The target is a tetratricopeptide repeat protein from Nostoc, or possibly one domain of it. The binding site lies mostly along the helices toward its C-terminal end and includes a short loop.

Target sequence: MLADIYNDRGLAHFALQDNQAAMLDFNLAIRLNANDYRAYFNRACACGRNGDNFGAVRDFSQVIRLNPSNAQAYVNRGVAQYRVSLNASLLLREEWK

The starting design is a 68-residue minibinder with two helices joined by a long loop: MTERQRELLAELFRAYVDFKHDKARAKELESGDDGDDDAGTPDIAEYEQAARYFDEELREVLREARRR

The predicted pose of the binder on its target:
Amino acid sequence: MLADIYNDRGLAHFALQDNQAAMLDFNLAIRLNANDYRAYFNRACACGRNGDNFGAVRDFSQVIRLNPSNAQAYVNRGVAQYRVSLNASLLLREEWK
Amino acid sequence: MTERQRELLAELFRAYVDFKHDKARAKELESGDDGDDDAGTPDIAEYEQAARYFDEELREVLREARRR
């Protein structure tokens, strides 16, 4: 119940583009209920908005662990993995110059 | 080739394998379920771009790495 309140407040902050406040609320929701994959999903989205694609992969992986039939989590983790790969490819090409 | 370059190549290959697995699993679940969920719908255009990237452009990076 309290975890749901923080998750909902975090979503409101996320919608208002206050990503730091959203992250704080999603962290609180997870601390209060570590088995609620929705808070992990929401935090993963906030990580992606911040450019923290490793964090996004990690949190979508928690969603999948807790709910392995969530197709949206697999799609979103794929996009985050793509973003990680783009950065690694850029760094490698810089090393080759 | 440096150890840093090897680590970056390993990360690219891992990402490729993981993406292919996730794409296949999502396809299985799409035919059996809808996933209307919370904070965000995936960017379908970026997802399609990701699929093309892994199928085409990553191969070019790996080919160049072999040449070096």

All structures and binding effects described here are calculated, and none is measured. Each round mutates the best design so far, called the reference, and is judged against it. Mutations always refer to the binder.

What happens when round 1 combines L12V, Y53F and V61A? The variant is predicted to bind far worse and is dropped. In the reference, binder Leu12 lies against target Ser85, Ala88 and Ser89, binder Tyr53 hydrogen-bonds to target Ser85, and binder Val61 touches target Trp96. Shortening two side chains and removing a hydroxyl could weaken all three patches, but the variant has no reliable pose in which to check.

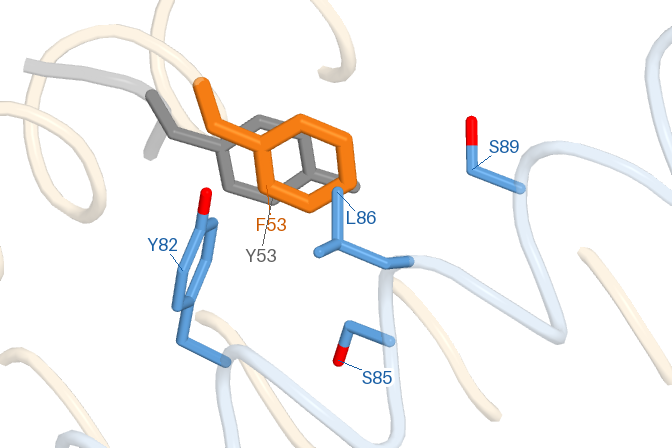
Y53F near target Tyr82, Ser85 and Leu86, with the old side chain gray, the new one orange and target residues blue. Only one of the repeated predictions is pictured each time, with dashes for its possible hydrogen bonds; the text goes by what most predictions agree on, which may be fewer bonds.

How does V61I, in the second helix, fare in round 2? It is predicted to bind better and becomes the reference. Valine meets only target Trp96, whereas isoleucine also reaches target Arg93. The extra carbon probably fills space between the indole ring and the arginine's hydrocarbon stem.

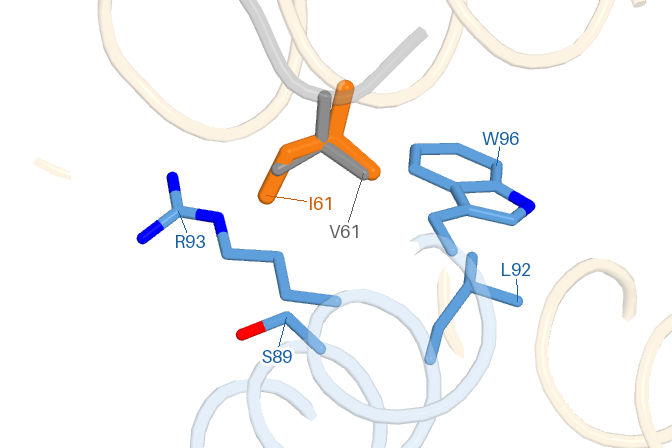
V61I beside target Leu92, Arg93 and Trp96.

What do A26V and D37N do in round 3? Predicted binding hardly changes, so the reference stays. Binder Ala26 only grazes the target, and valine settles against target Tyr74 and Val75 with no evident benefit. Binder position 37, in the loop, has no lasting partner as either residue.

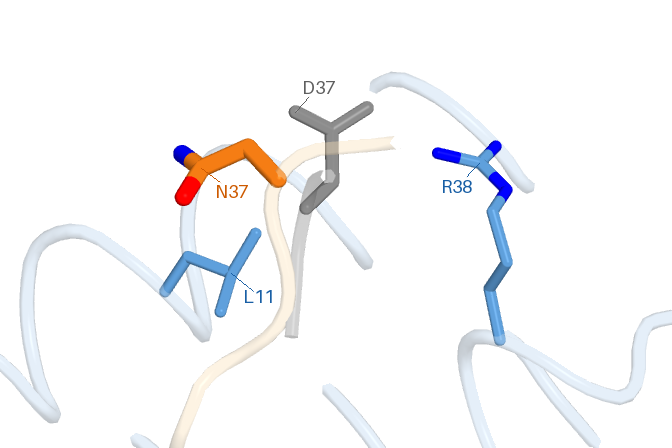
D37N with target Leu11 and Arg38.

Round 4 tries Y53H alone; what follows? The calculation disfavors it, and it is set aside. Binder Tyr53 rests on target Tyr82, Ser85 and Leu86 and hydrogen-bonds to both the side chain and backbone of Ser85. The shorter histidine touches and hydrogen-bonds to Tyr82 only. Lost reach may explain the cost, although the binder's loop contacts also shift.

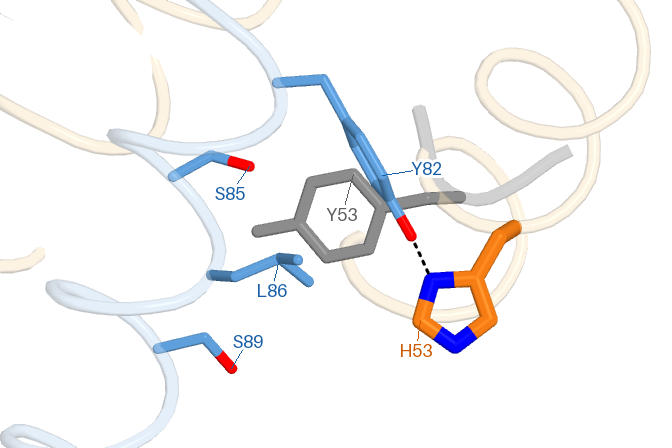
Y53H among target Tyr82, Ser85 and Leu86.

What comes of Y47I, F54M and R68H in round 5? Together they are expected to help, and all three enter the reference. Binder Ile47 keeps target Val75 but gives up Val79, binder Met54 keeps target Tyr82 but gives up Ser85, and binder His68 stays on target Trp96. Meanwhile binder Ala15 gains target Val84 and Ser85, and binder Asp18 gains target Gln81. Trimming two aromatic residues may let the first helix settle closer, but no single mutation can be credited.

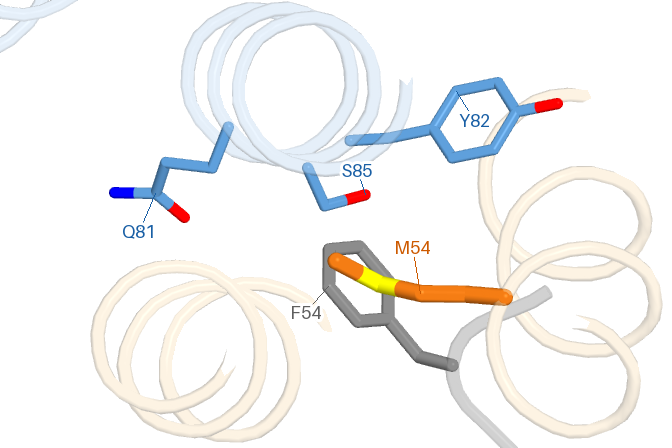
F54M near target Gln81, Tyr82 and Ser85.

How does the first helix take Q5R, A15L and D22E in round 6? This set is strongly disfavored and discarded, with no dependable pose. Before mutation, binder Gln5 touches target Leu92 and Glu95, binder Ala15 sits against target Val84 and Ser85, and binder Asp22 forms a salt bridge with target Arg77. Leucine might crowd the alanine's space, or the longer glutamate might misplace the charge.

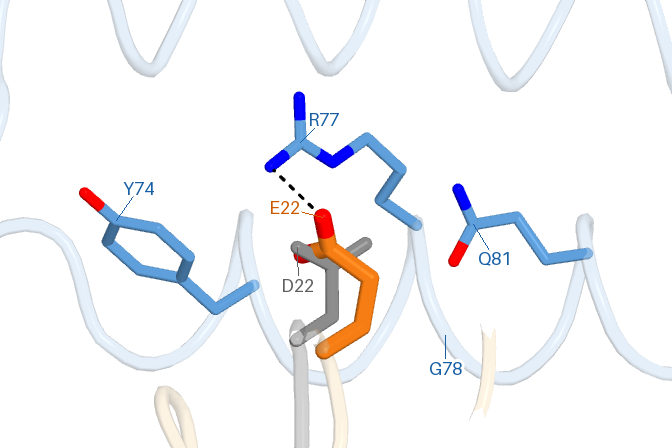
D22E with target Tyr74, Arg77 and Gln81.

Where do L8F and F19Y lead in round 7? The pair is expected to hurt badly and is not kept. Binder Leu8 nestles among target Ala88, Leu91 and Leu92, while binder Phe19 covers target Gly78 and Tyr82. Both replacements add bulk where the fit may already be close, though no convincing complex emerges to show a clash.

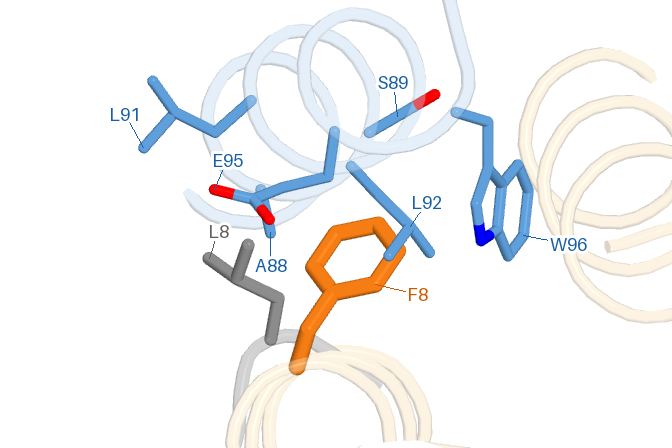
L8F, overlaid on the earlier design's pose, near target Ala88, Leu91 and Leu92.

What is the effect of L12M in round 8? The calculation is indifferent, and leucine stays. Binder Leu12 now touches only target Ser85, and methionine adds Ser89. A flexible hydrophobic chain seems acceptable here, although its longer reach earns nothing.

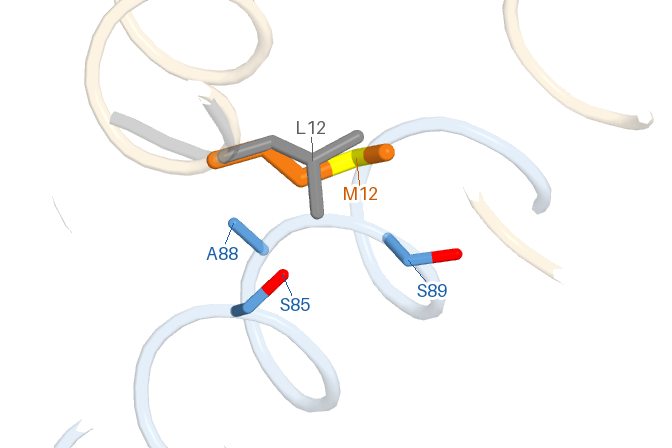
L12M beside target Ser85, Ala88 and Ser89.

How do L8Y, D22G and P42A perform in round 9? The variant is predicted to bind much worse and is rejected, its placement uncertain. Tyrosine brings a large polar ring to binder Leu8's hydrophobic patch. Glycine removes the charge paired with target Arg77 and tends to destabilize helices, while alanine replaces a rigid loop proline that rests on target Ala71 and Gln72. Any of these could contribute.

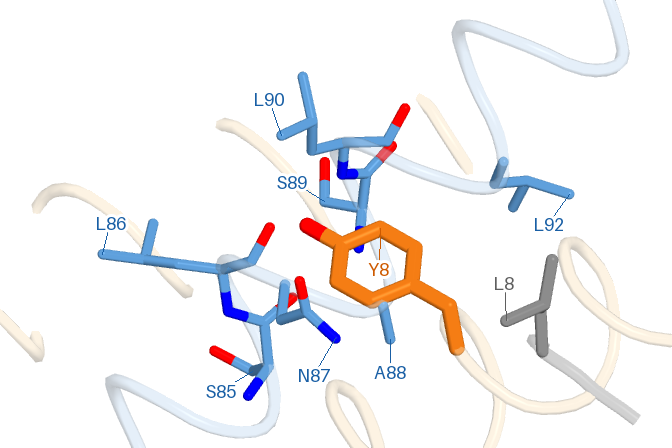
L8Y, overlaid on the earlier design's pose, near target Ala88, Ser89 and Leu92.

What does round 10 show for Q5S with L12I? The calculation favors the pair, which is carried forward. Binder Ser5 largely withdraws from target Leu92 and Glu95, and binder Arg4 loses its salt bridge to that glutamate. Binder Ile12 trades target Ser85 for Ala88 and Ser89. The branched side chain may fit these small residues better, but its contribution cannot be separated from the serine's.

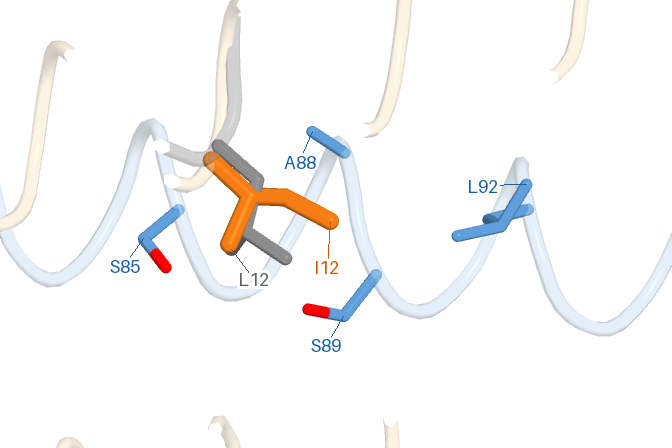
L12I with target Ser85, Ala88 and Ser89.

And I12R, in round 11? It is expected to hurt severely, so isoleucine remains. Arginine hydrogen-bonds to target Ser89 but loses isoleucine's packing against Ala88 and Ser89. Binder Glu11, Glu57 and Ile61 also lose contacts nearby. A long, charged side chain probably pushes this part of the interface apart, at a cost that one hydrogen bond cannot repay.

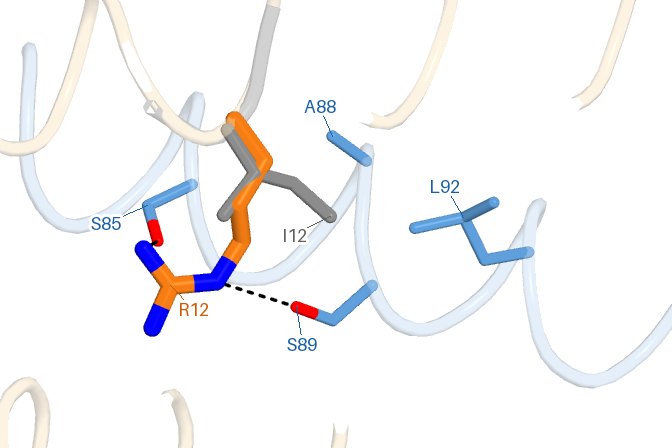
I12R near target Ala88, Ser89 and Leu92.

What results from R25A, A26V and R63E in round 12? Predicted binding is about level, and the reference stands. Binder position 25 still touches target Tyr74 as alanine, binder Val26 rests on target Tyr74 and Val75, and binder position 63 has no steady contact either way. Binder Glu64 gains a salt bridge to target Arg93 while hydrogen bonds to target Gln81 disappear, so gains and losses may cancel.

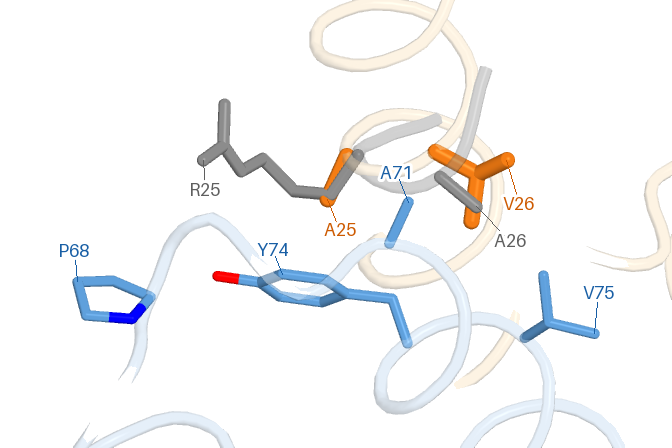
A26V and R25A near target Ala71, Tyr74 and Val75.

How does round 13 turn out with L9Q, M54E and A65E? The calculation heavily disfavors them and finds no trustworthy pose, so none is retained. Binder Leu9, Met54 and Ala65 lie against target Leu92, Tyr82 and Trp96, respectively. Each becomes polar or charged, and the cost of stripping water from such groups is a plausible explanation.

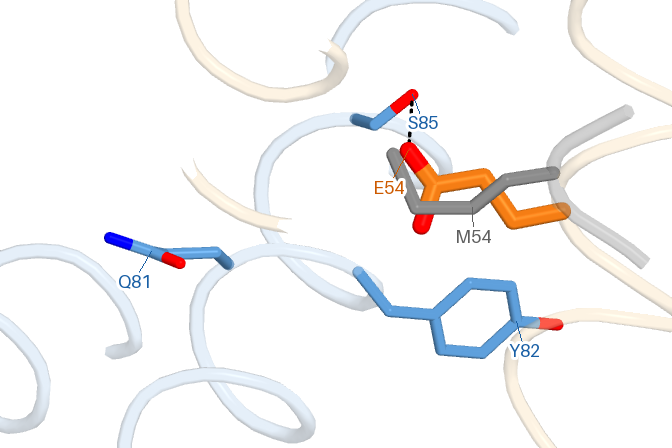
M54E beside target Gln81, Tyr82 and Ser85.

What about E11D, D22Q and E46A in round 14? The design is predicted to bind far worse and is abandoned, with no clear binding arrangement. The mutations shorten binder Glu11, which touches target Val84 and Ala88, and binder Glu46, which touches target Val79. They also neutralize binder Asp22, the partner of target Arg77 and Gln81. Losing that salt bridge is a reasonable suspect, though it is not tested alone.

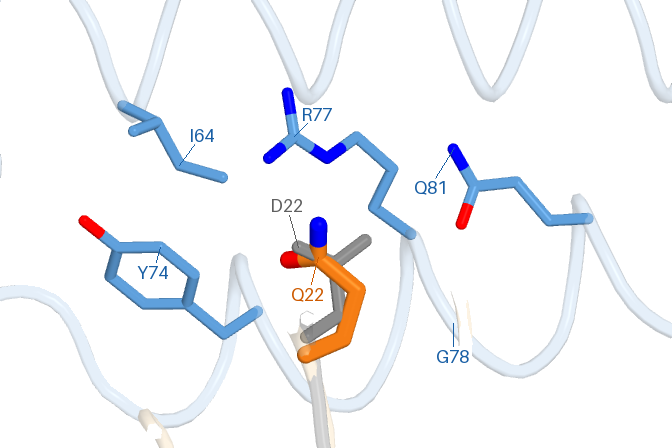
D22Q with target Tyr74, Arg77 and Gln81.

What happens when round 15 pairs D43A with Y53H? They are expected neither to help nor to hurt, and the reference holds. Binder position 43 exchanges a backbone hydrogen bond to target Gln72 for contact with target Val75. Binder His53 keeps target Tyr82 and adds a hydrogen bond to it. Unlike in round 4, the reference's Tyr53 touches only Tyr82, so histidine may have less to lose, although D43A could also be compensating.

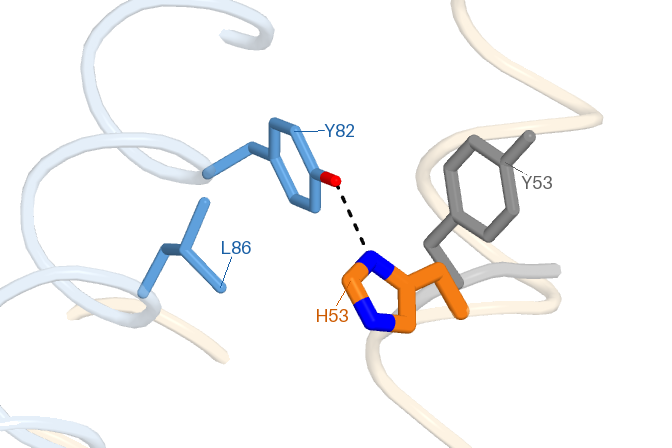
Y53H near target Tyr82 and Leu86.

How do R25A and A26V fare alongside A50V in round 16? The prediction is essentially unchanged, and they are left out. Binder Ala25 and Val26 contact target Tyr74 as in round 12, and binder position 50 meets target Tyr82 as either alanine or valine. Binder Phe19 loses that same tyrosine, so added bulk may merely rearrange the packing.

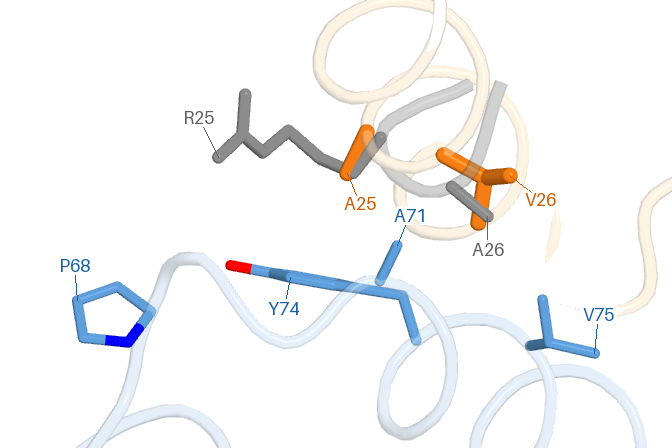
A26V and R25A with target Pro68, Tyr74 and Val75.

What do A50V, E57D and R59E bring in round 17? The calculation shows no real preference, so the reference is kept. Binder Val50 again meets target Tyr82, and binder position 59 has no regular partner. The shorter Asp57 loses the hydrogen bond that binder Glu57 makes to target Ser89, suggesting that this bond is dispensable here.

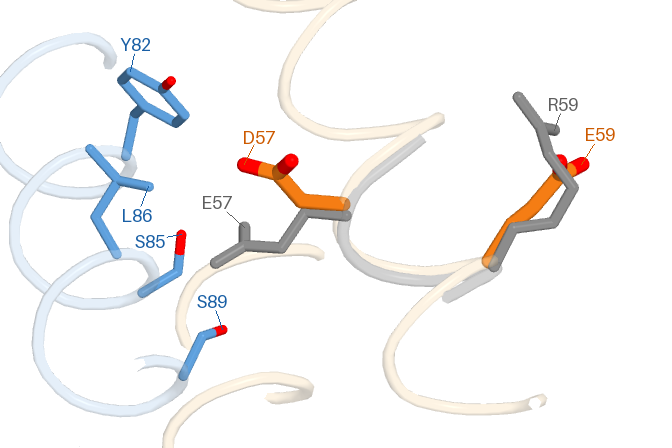
E57D and R59E with target Tyr82, Leu86 and Ser89.

How does E11L do in round 18? It is predicted to bind about as well as the reference and is not adopted. Leucine keeps glutamate's contacts with target Val84 and Ala88 and adds target Phe54. The contacts do not explain why this hydrophobic gain brings no advantage.

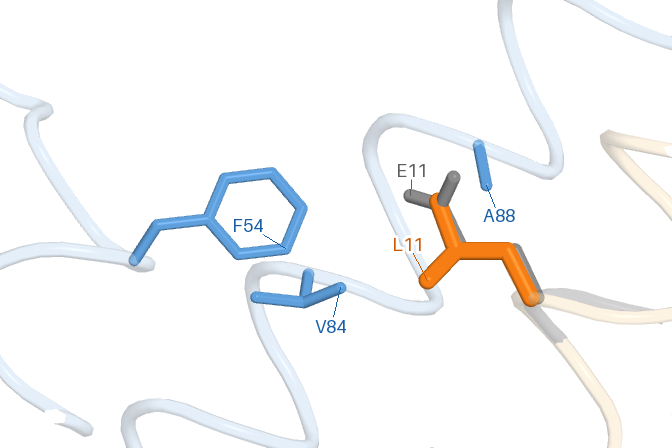
E11L near target Phe54, Val84 and Ala88.

What follows from D43A, A50V and I61V in round 19? Predicted binding stays about the same, and the reference is unchanged. Binder Ala43 loses the backbone hydrogen bond to target Gln72, and binder Val50 stays on target Tyr82. Binder Ile61 contacts target Ser89, Leu92, Arg93 and Trp96, whereas valine only brushes that patch. Given round 2 a penalty might be expected, but the other mutations or the changed background may mask it.

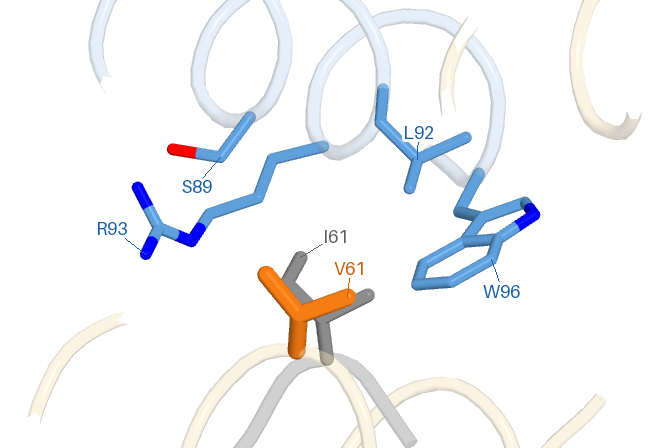
I61V beside target Ser89, Leu92, Arg93 and Trp96.

The best design overall is the reference from round 10, carrying Q5S, L12I, Y47I, F54M, V61I and R68H. It is predicted to bind far better than the start, and its modelled interface is confident.

Final sequence: MTERSRELLAEIFRAYVDFKHDKARAKELESGDDGDDDAGTPDIAEIEQAARYMDEELREILREARRH

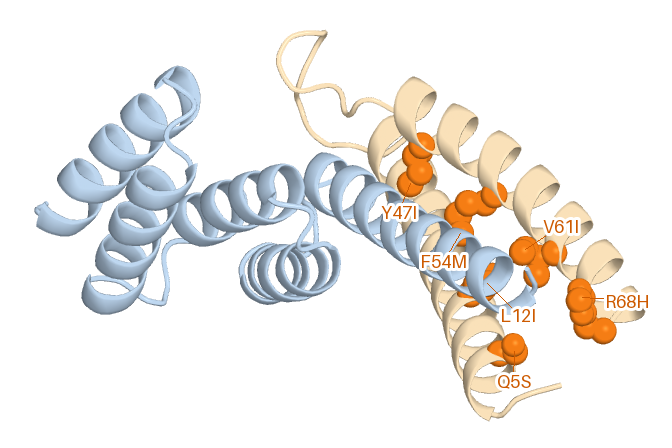
The final complex, with the target pale blue, the binder pale orange and side chains that differ from the start as orange spheres.

For this target, the predictions favor close hydrophobic packing from both binder helices. On the first, Leu8 and Leu9 cover target Leu92, Ile12 fits against target Ala88 and Ser89, small Ala15 faces target Ser85, and Phe19 lies over target Gly78 and Tyr82. On the second, Ile47 meets target Val75, while Ala50, Tyr53 and Met54 gather around target Tyr82. Ile61 and Ala65 pack against target Trp96, and isoleucine at 61 is the one gain traced to a single mutation. Binder Asp22 supplies a short acidic side chain for target Arg77 and Gln81, and every variant replacing it is strongly disfavored, though always with other mutations present.

The calculation argues most directly against arginine at binder position 12, and against histidine at 53 when tyrosine there reaches target Ser85. With less certainty, because the mutations come in groups, it discourages aromatic rings at binder position 8, more bulk at 15 or 19, and polar or charged replacements at 9, 54 and 65. Extra hydrophobic contact at binder positions 11, 26 and 50 is tolerated but brings no predicted gain.